Side-chain edits in a minibinder against a bacterial carboxymuconolactone decarboxylase-like protein

The binder covered a largely helical surface of its target, a bacterial carboxymuconolactone decarboxylase-like domain-containing protein. This surface combined a nonpolar patch with an arginine-rich loop, a few acidic residues and an arginine at the end of the chain. All structures and binding outcomes described here were computed, not measured.

Target sequence: MPRIPEITDRNEVAEEVRHHADSIIASRGRIQPPYNVLLHSPDIAARTAHLAGYSIYDSLMPMDVKEIAISTAARGLNCEYAFASHISIARDVGVSAETLDVITSGAPTESLATEDRQIIDFVRHILEAPNRVPDTLFSEMESRFGLETLVELTGIVGAYAALACTLNVFEVEAPEER

Starting binder sequence: SSEQERLLREIYRLVARMERVKERKAEGVSDELIAEFDRLFERALEALEELRDLDDVDFDRYYQARFAVDMAEGIH

Structure prediction before any mutation:
Amino acid sequence: MPRIPEITDRNEVAEEVRHHADSIIASRGRIQPPYNVLLHSPDIAARTAHLAGYSIYDSLMPMDVKEIAISTAARGLNCEYAFASHISIARDVGVSAETLDVITSGAPTESLATEDRQIIDFVRHILEAPNRVPDTLFSEMESRFGLETLVELTGIVGAYAALACTLNVFEVEAPEER
Amino acid sequence: SSEQERLLREIYRLVARMERVKERKAEGVSDELIAEFDRLFERALEALEELRDLDDVDFDRYYQARFAVDMAEGIH
């Protein structure tokens, strides 16, 4: 059970800022976690949803790349809600069982195909001390994605790290697997 | 099987209806549109569960359908 009250009805948001809840309902279909706790600050909730929405629906990166990155970030921050949700999506979009196992366990990536290793290692270096991506890996990532996409991938990691912080602080329970 | 095909058609029909409701919500949210979306989503989840439980389910098609429902609901 979350540490603070859940907001699940748009009428729980003050009328003058309710448009922020409505933008989330329009893009997400309903108020679902983490927006059910974020909506205590409607301005933060809407901007969080907007960035995450761009990352998933509008960014042209392949879904397997996005979901490997998101799942790795969720694992690295010990966010069970985001991890359970996104590891399931990673499976659904075709990420290999071997890659899913490495993300889940935190194991080294040496046995993985280069494409998956690069993303997992990139995210782990962002989140783990000293929080620096090694020069060789950076060059590989820049060559593979180009600057615009690399900035977007980095932004996706940041967006979901912020979501993970919210989910962890307010103790939002992980969903049951479908 | 014919049951698997029926469930898959139903799921994708529900996904398309969910997407149309979201488009209408972008023009103005109402309690009626929220309730309609919730009903469609619940039916989609039920159909996914029935599909998963079939003895002869094609799991690749199941995962594809589950992803489509997740995208229509709105990934957080």

The binder had 76 residues, forming three helices and a short tail. Each design was made from the running best and compared with it, and all edits refer to the binder.

1. V29A/F67S was flagged for a possible loss of affinity. V29, in the binder's first loop, had rested on target D22 and I25, and F67, in helix 3, on target M63, I89 and V93. With both shortened, no reliable bound arrangement emerged. Lost nonpolar contact was the likely cause, though neither edit was tested alone.

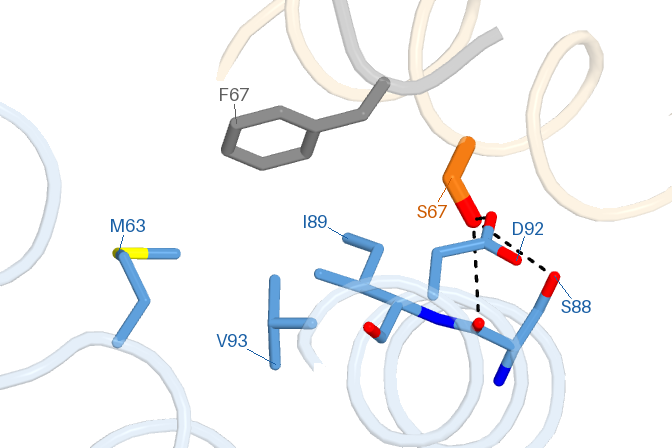
F67S beside target M63, I89 and V93, with the old side chain gray, the new one orange and target residues blue. In every panel, a dashed line is a polar contact in that particular model; the text goes by what most predictions agree on, which may be fewer bonds.

2. Binding was evaluated for K25A, which was predicted to help. The helix 1 lysine had touched target I25 and A26 and hydrogen-bonded to the backbone of target G29. Alanine kept only the A26 contact, but binder F37 now reached target R30. Removing a long, positive side chain near the arginine-rich loop may have eased the fit. This became the running best.

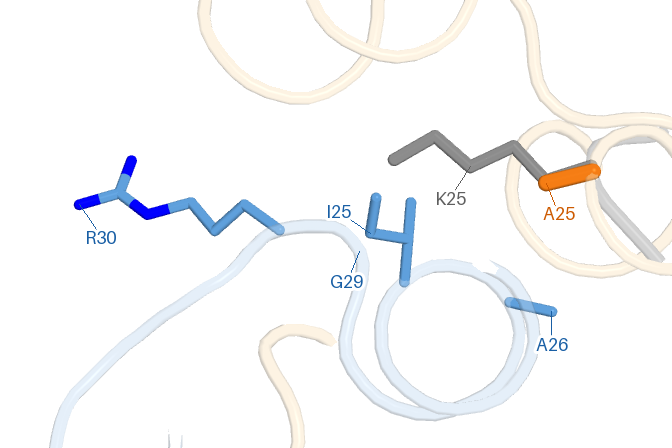
K25A with target I25, A26, G29 and R30.

3. Swapped into the running best, A25W/Y63H impaired modelled binding. Tryptophan added contact with target I25, and the helix 3 histidine stayed against target R91 and D92 while hydrogen-bonding to the latter. Binder M71, however, lost target I56. The added bulk may have shifted the binder, but the two effects could not be separated.

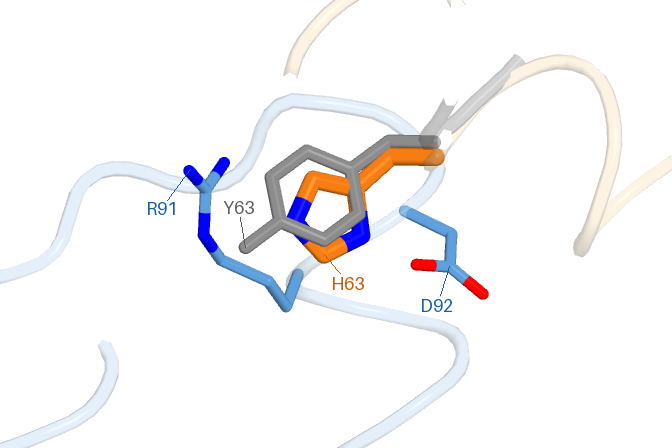
Y63H with target R91 and D92.

4. R66H appeared to leave predicted affinity about the same. The helix 3 arginine had formed a salt bridge with target D92 and hydrogen bonds to target S88 and the R178 backbone, but lay near the like charge of target R91. Histidine hydrogen-bonded to D92 and still touched R178. Reduced repulsion perhaps offset the lost bonds, and the edit was not kept.

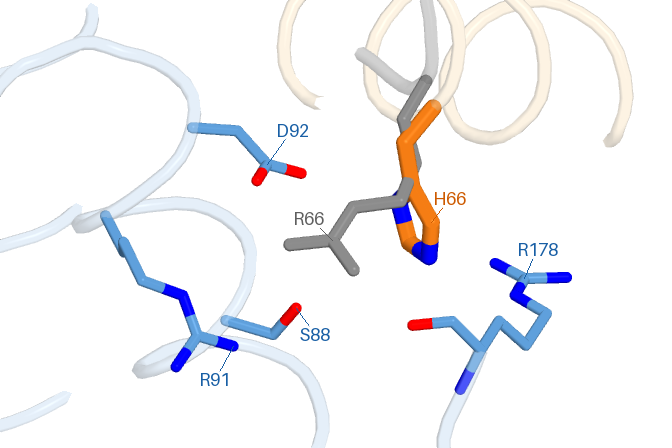
R66H with target S88, R91, D92 and R178.

5. R66A neither helped nor hurt predicted binding. Alanine only grazed target D92 and R178, giving up the salt bridge along with the repulsion. The arginine therefore seemed to contribute little on balance, and the running best was unchanged.

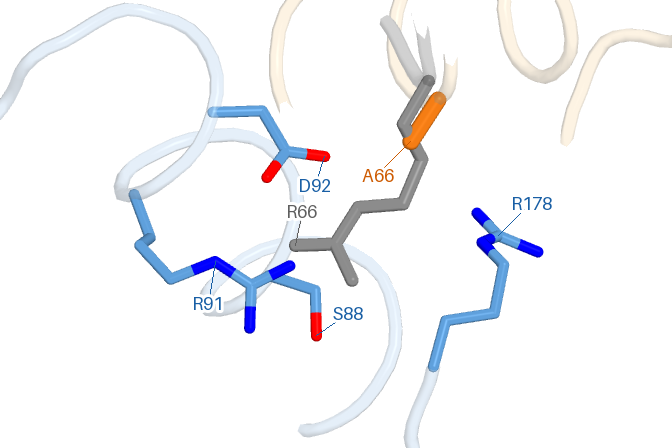
R66A with target S88, R91, D92 and R178.

6. Introduced together, F41I/E73D greatly strengthened modelled binding. In helix 2, isoleucine lay against target R30 as phenylalanine had. At the end of helix 3, aspartate kept the glutamate's salt bridge with target R178 and backbone bond to target Q32, while adding a bridge to R30 and a further hydrogen bond to Q32. The shorter acid plausibly sat better between the arginines, although neither edit was isolated. Both were carried forward.

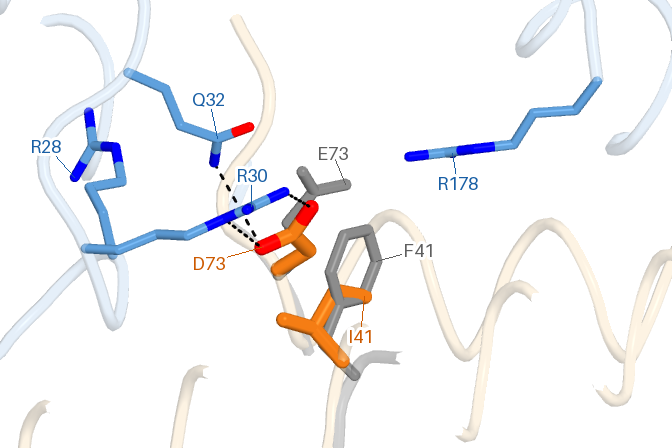
E73D and F41I with target R28, R30, Q32 and R178.

7. Y63N/H76G registered as a possible gain in affinity. Asparagine retained the tyrosine's contact with target D92 but left target R91. The terminal histidine had rested on target I56, whereas glycine formed a backbone hydrogen bond to target R28, as binder G74 now did too. A more flexible tail may have settled closer to the target, though the credit could not be divided. This became the running best.

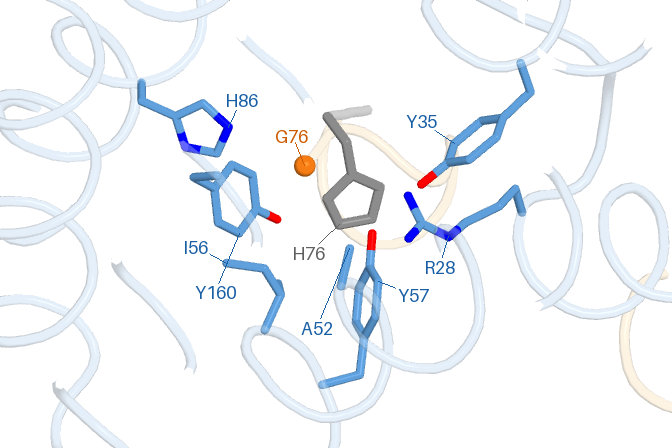
H76G with nearby target residues including R28, I56, Y57 and H86.

8. Evaluation of F37V predicted much weaker binding. The helix 2 phenylalanine had covered target G29 and R30, but valine reached only G29. Binder K22 lost target R28, binder I41 lost R30, and binder D73 lost a hydrogen bond to target Q32. The flat ring apparently seated this whole loop against the binder.

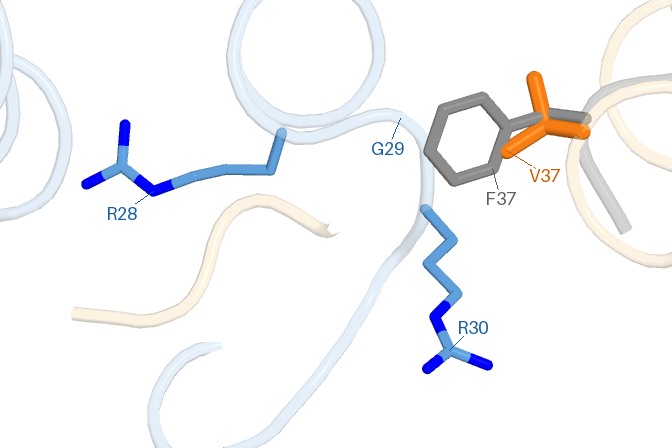
F37V with target R28, G29 and R30.

9. Placed in the running best, D70Y/D73N sharply impaired computed binding. Both helix 3 aspartates had formed salt bridges with target R178, and D73 with target R30 as well. Tyrosine hardly engaged its neighbours, while asparagine kept hydrogen bonds to R30 and target Q32 without the charge. Losing these acids probably outweighed the relief of repulsion between binder D70 and target D92, though their separate shares were unknown.

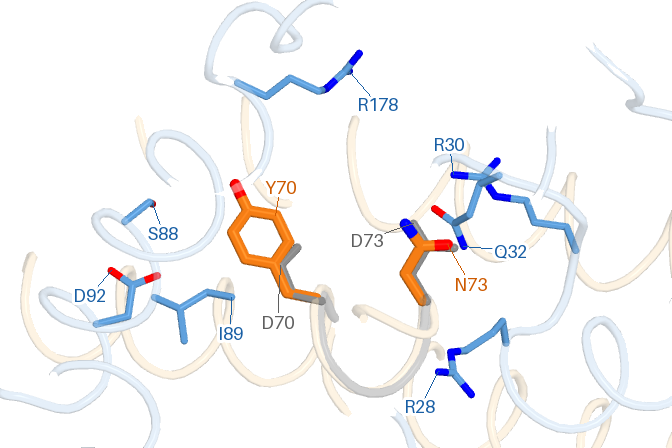
D70Y and D73N with target residues including R30, Q32, D92 and R178.

10. A25P/F37Y was flagged for a large predicted loss of affinity. Tyrosine preserved the ring's contacts with target G29 and R30 and added a hydrogen bond to the backbone of target R28. Proline scarcely met target A26, and binder F67 lost target M63. Proline lacks the amide hydrogen that a helix uses and may have distorted helix 1, but the tyrosine could not be cleared.

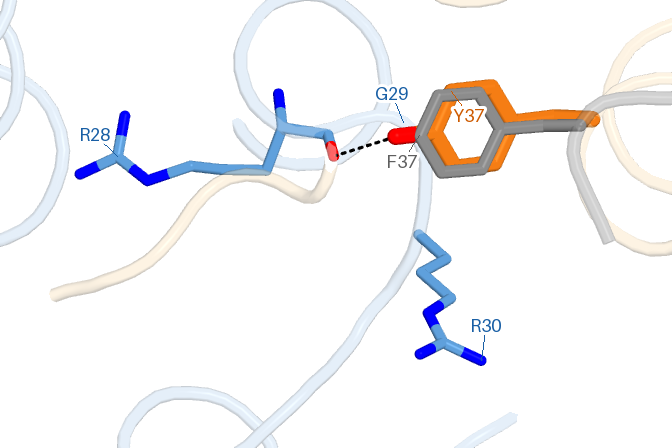
F37Y with target R28, G29 and R30.

11. I41V made little difference to predicted binding. Valine only brushed target R30, against which isoleucine had packed, and binder L45 lost target R178. Close packing at position 41 thus seemed dispensable, but isoleucine was retained.

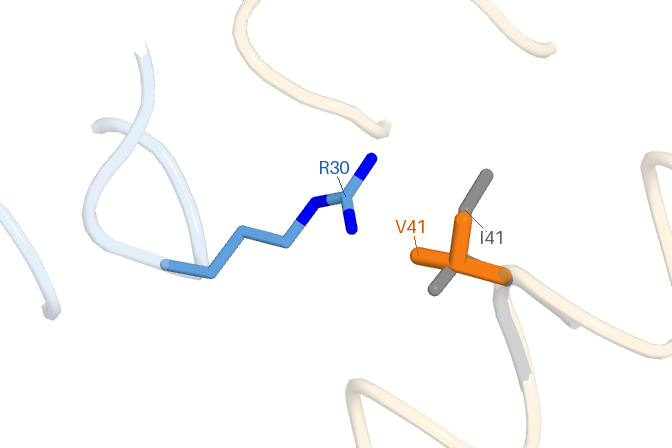
I41V with target R30.

12. Substituted into the running best, I75E weakened modelled binding. The tail isoleucine had lain against target R178 and made a backbone hydrogen bond to target Y57. Glutamate exchanged these for a salt bridge with R178. That arginine already paired with binder D70 and D73, so another acid probably offered less than the packing and backbone bond it displaced.

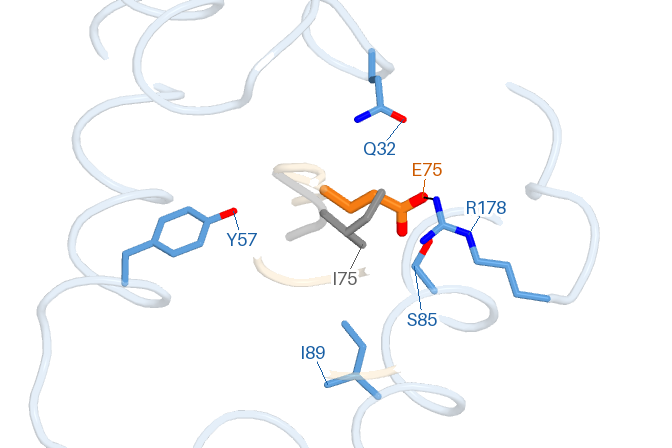
I75E with target residues including Y57, I89 and R178.

13. A25R/R66H signalled a large drop in predicted affinity. Like alanine, the new arginine touched only target A26, but it brought positive charge back near the arginine-rich loop. Histidine replaced the salt bridge to target D92 with a hydrogen bond and packing, and binder D73 lost a hydrogen bond to target Q32. This design alone could not assign the loss to either edit.

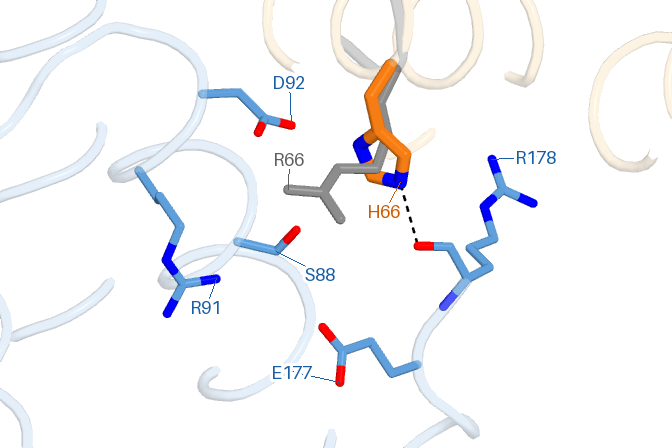
R66H with target S88, R91, D92, E177 and R178.

14. Evaluated by itself on the current running best, R66H improved predicted binding and was kept. Histidine packed against target D92 and R178 and hydrogen-bonded to D92 and the R178 backbone, without the like charge beside target R91. The edit had been neutral in design 4, perhaps because arginine then still bonded to target S88 and histidine missed the R178 backbone. The result also implicated A25R as the cause of the loss in design 13.

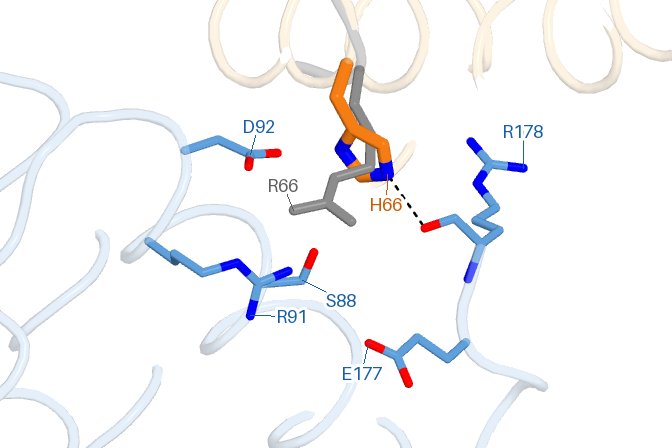
R66H alongside target S88, R91, D92, E177 and R178.

15. With G74E in the running best, modelled binding fell steeply. The tail glycine had made backbone hydrogen bonds to target R28 and Y57. Glutamate traded these for a salt bridge with R28 and a backbone bond to target Q32, while binder D73 and I75 lost their backbone bonds to target Q32 and Y57, respectively. The tail's fit probably depended on having no side chain here.

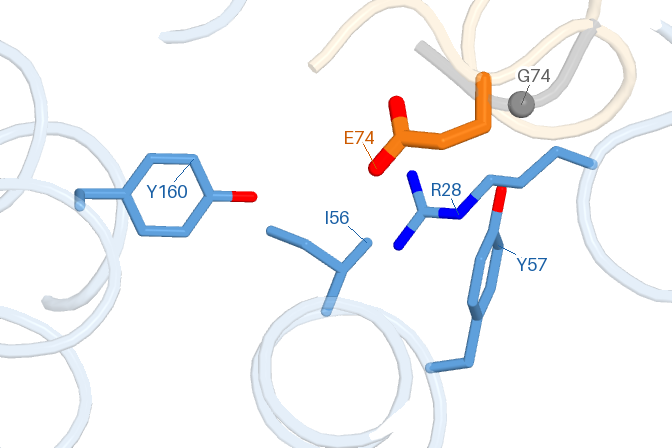
G74E with target R28, I56, Y57 and Y160.

16. L45E was marked as a possible loss of affinity. The helix 2 leucine had packed against target R178, and glutamate formed a salt bridge with it instead. Binder I75 lost R178, and binder G74 lost its bond to target R28. As in design 12, an extra acid seemed a poor substitute for nonpolar contact with this arginine.

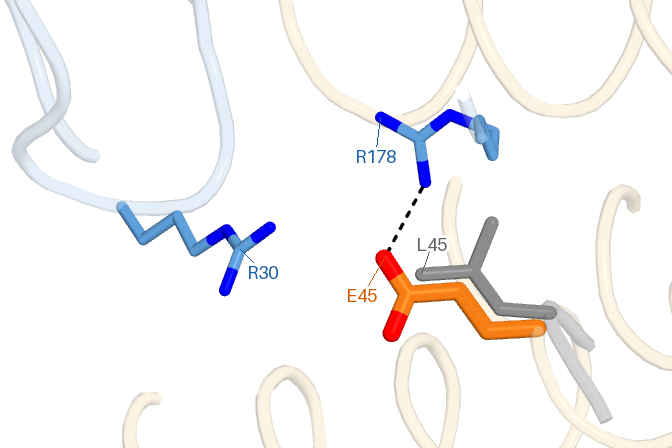
L45E with target R30 and R178.

The best design overall was design 14, which carried K25A/F41I/Y63N/R66H/E73D/H76G. It had a confidently modelled interface and was predicted to bind far better than the starting binder.

Final binder sequence: SSEQERLLREIYRLVARMERVKERAAEGVSDELIAEFDRLIERALEALEELRDLDDVDFDRYNQAHFAVDMADGIG

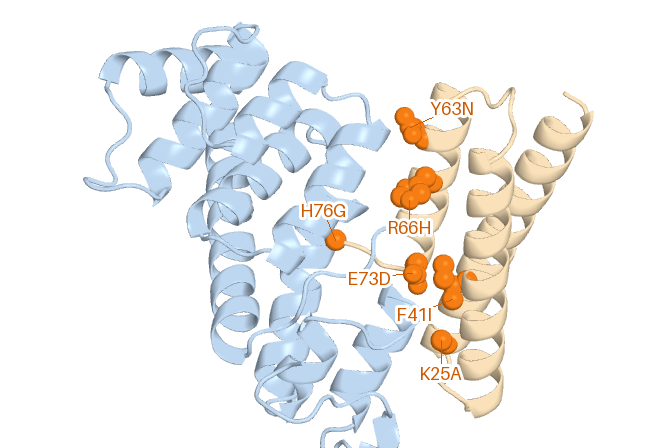
The final complex, with the target pale blue, the binder pale orange and the side chains that differ from the start as orange spheres.

The predictions favored a binder with an aromatic ring at position 37 over target G29 and R30, a small alanine at 25, and flexible glycines in the tail, especially at 74, where the backbone met target R28 and Y57. Aspartates at 70 and 73 served target R178 and R30, while nonpolar L45 and I75 packed against R178. Binder V29, F67 and M71 provided further nonpolar contact, though none was tested alone. Histidine at 66 suited target D92 in the final setting, and position 41 accepted isoleucine or valine.

The predictions disfavored long, positive side chains at binder position 25, shrinking F37, shortening V29 and F67 together, and removing both aspartates. They also argued against adding acids simply because target arginines were near: glutamate at 45, 74 or 75 gained a salt bridge each time, yet each time lowered predicted binding.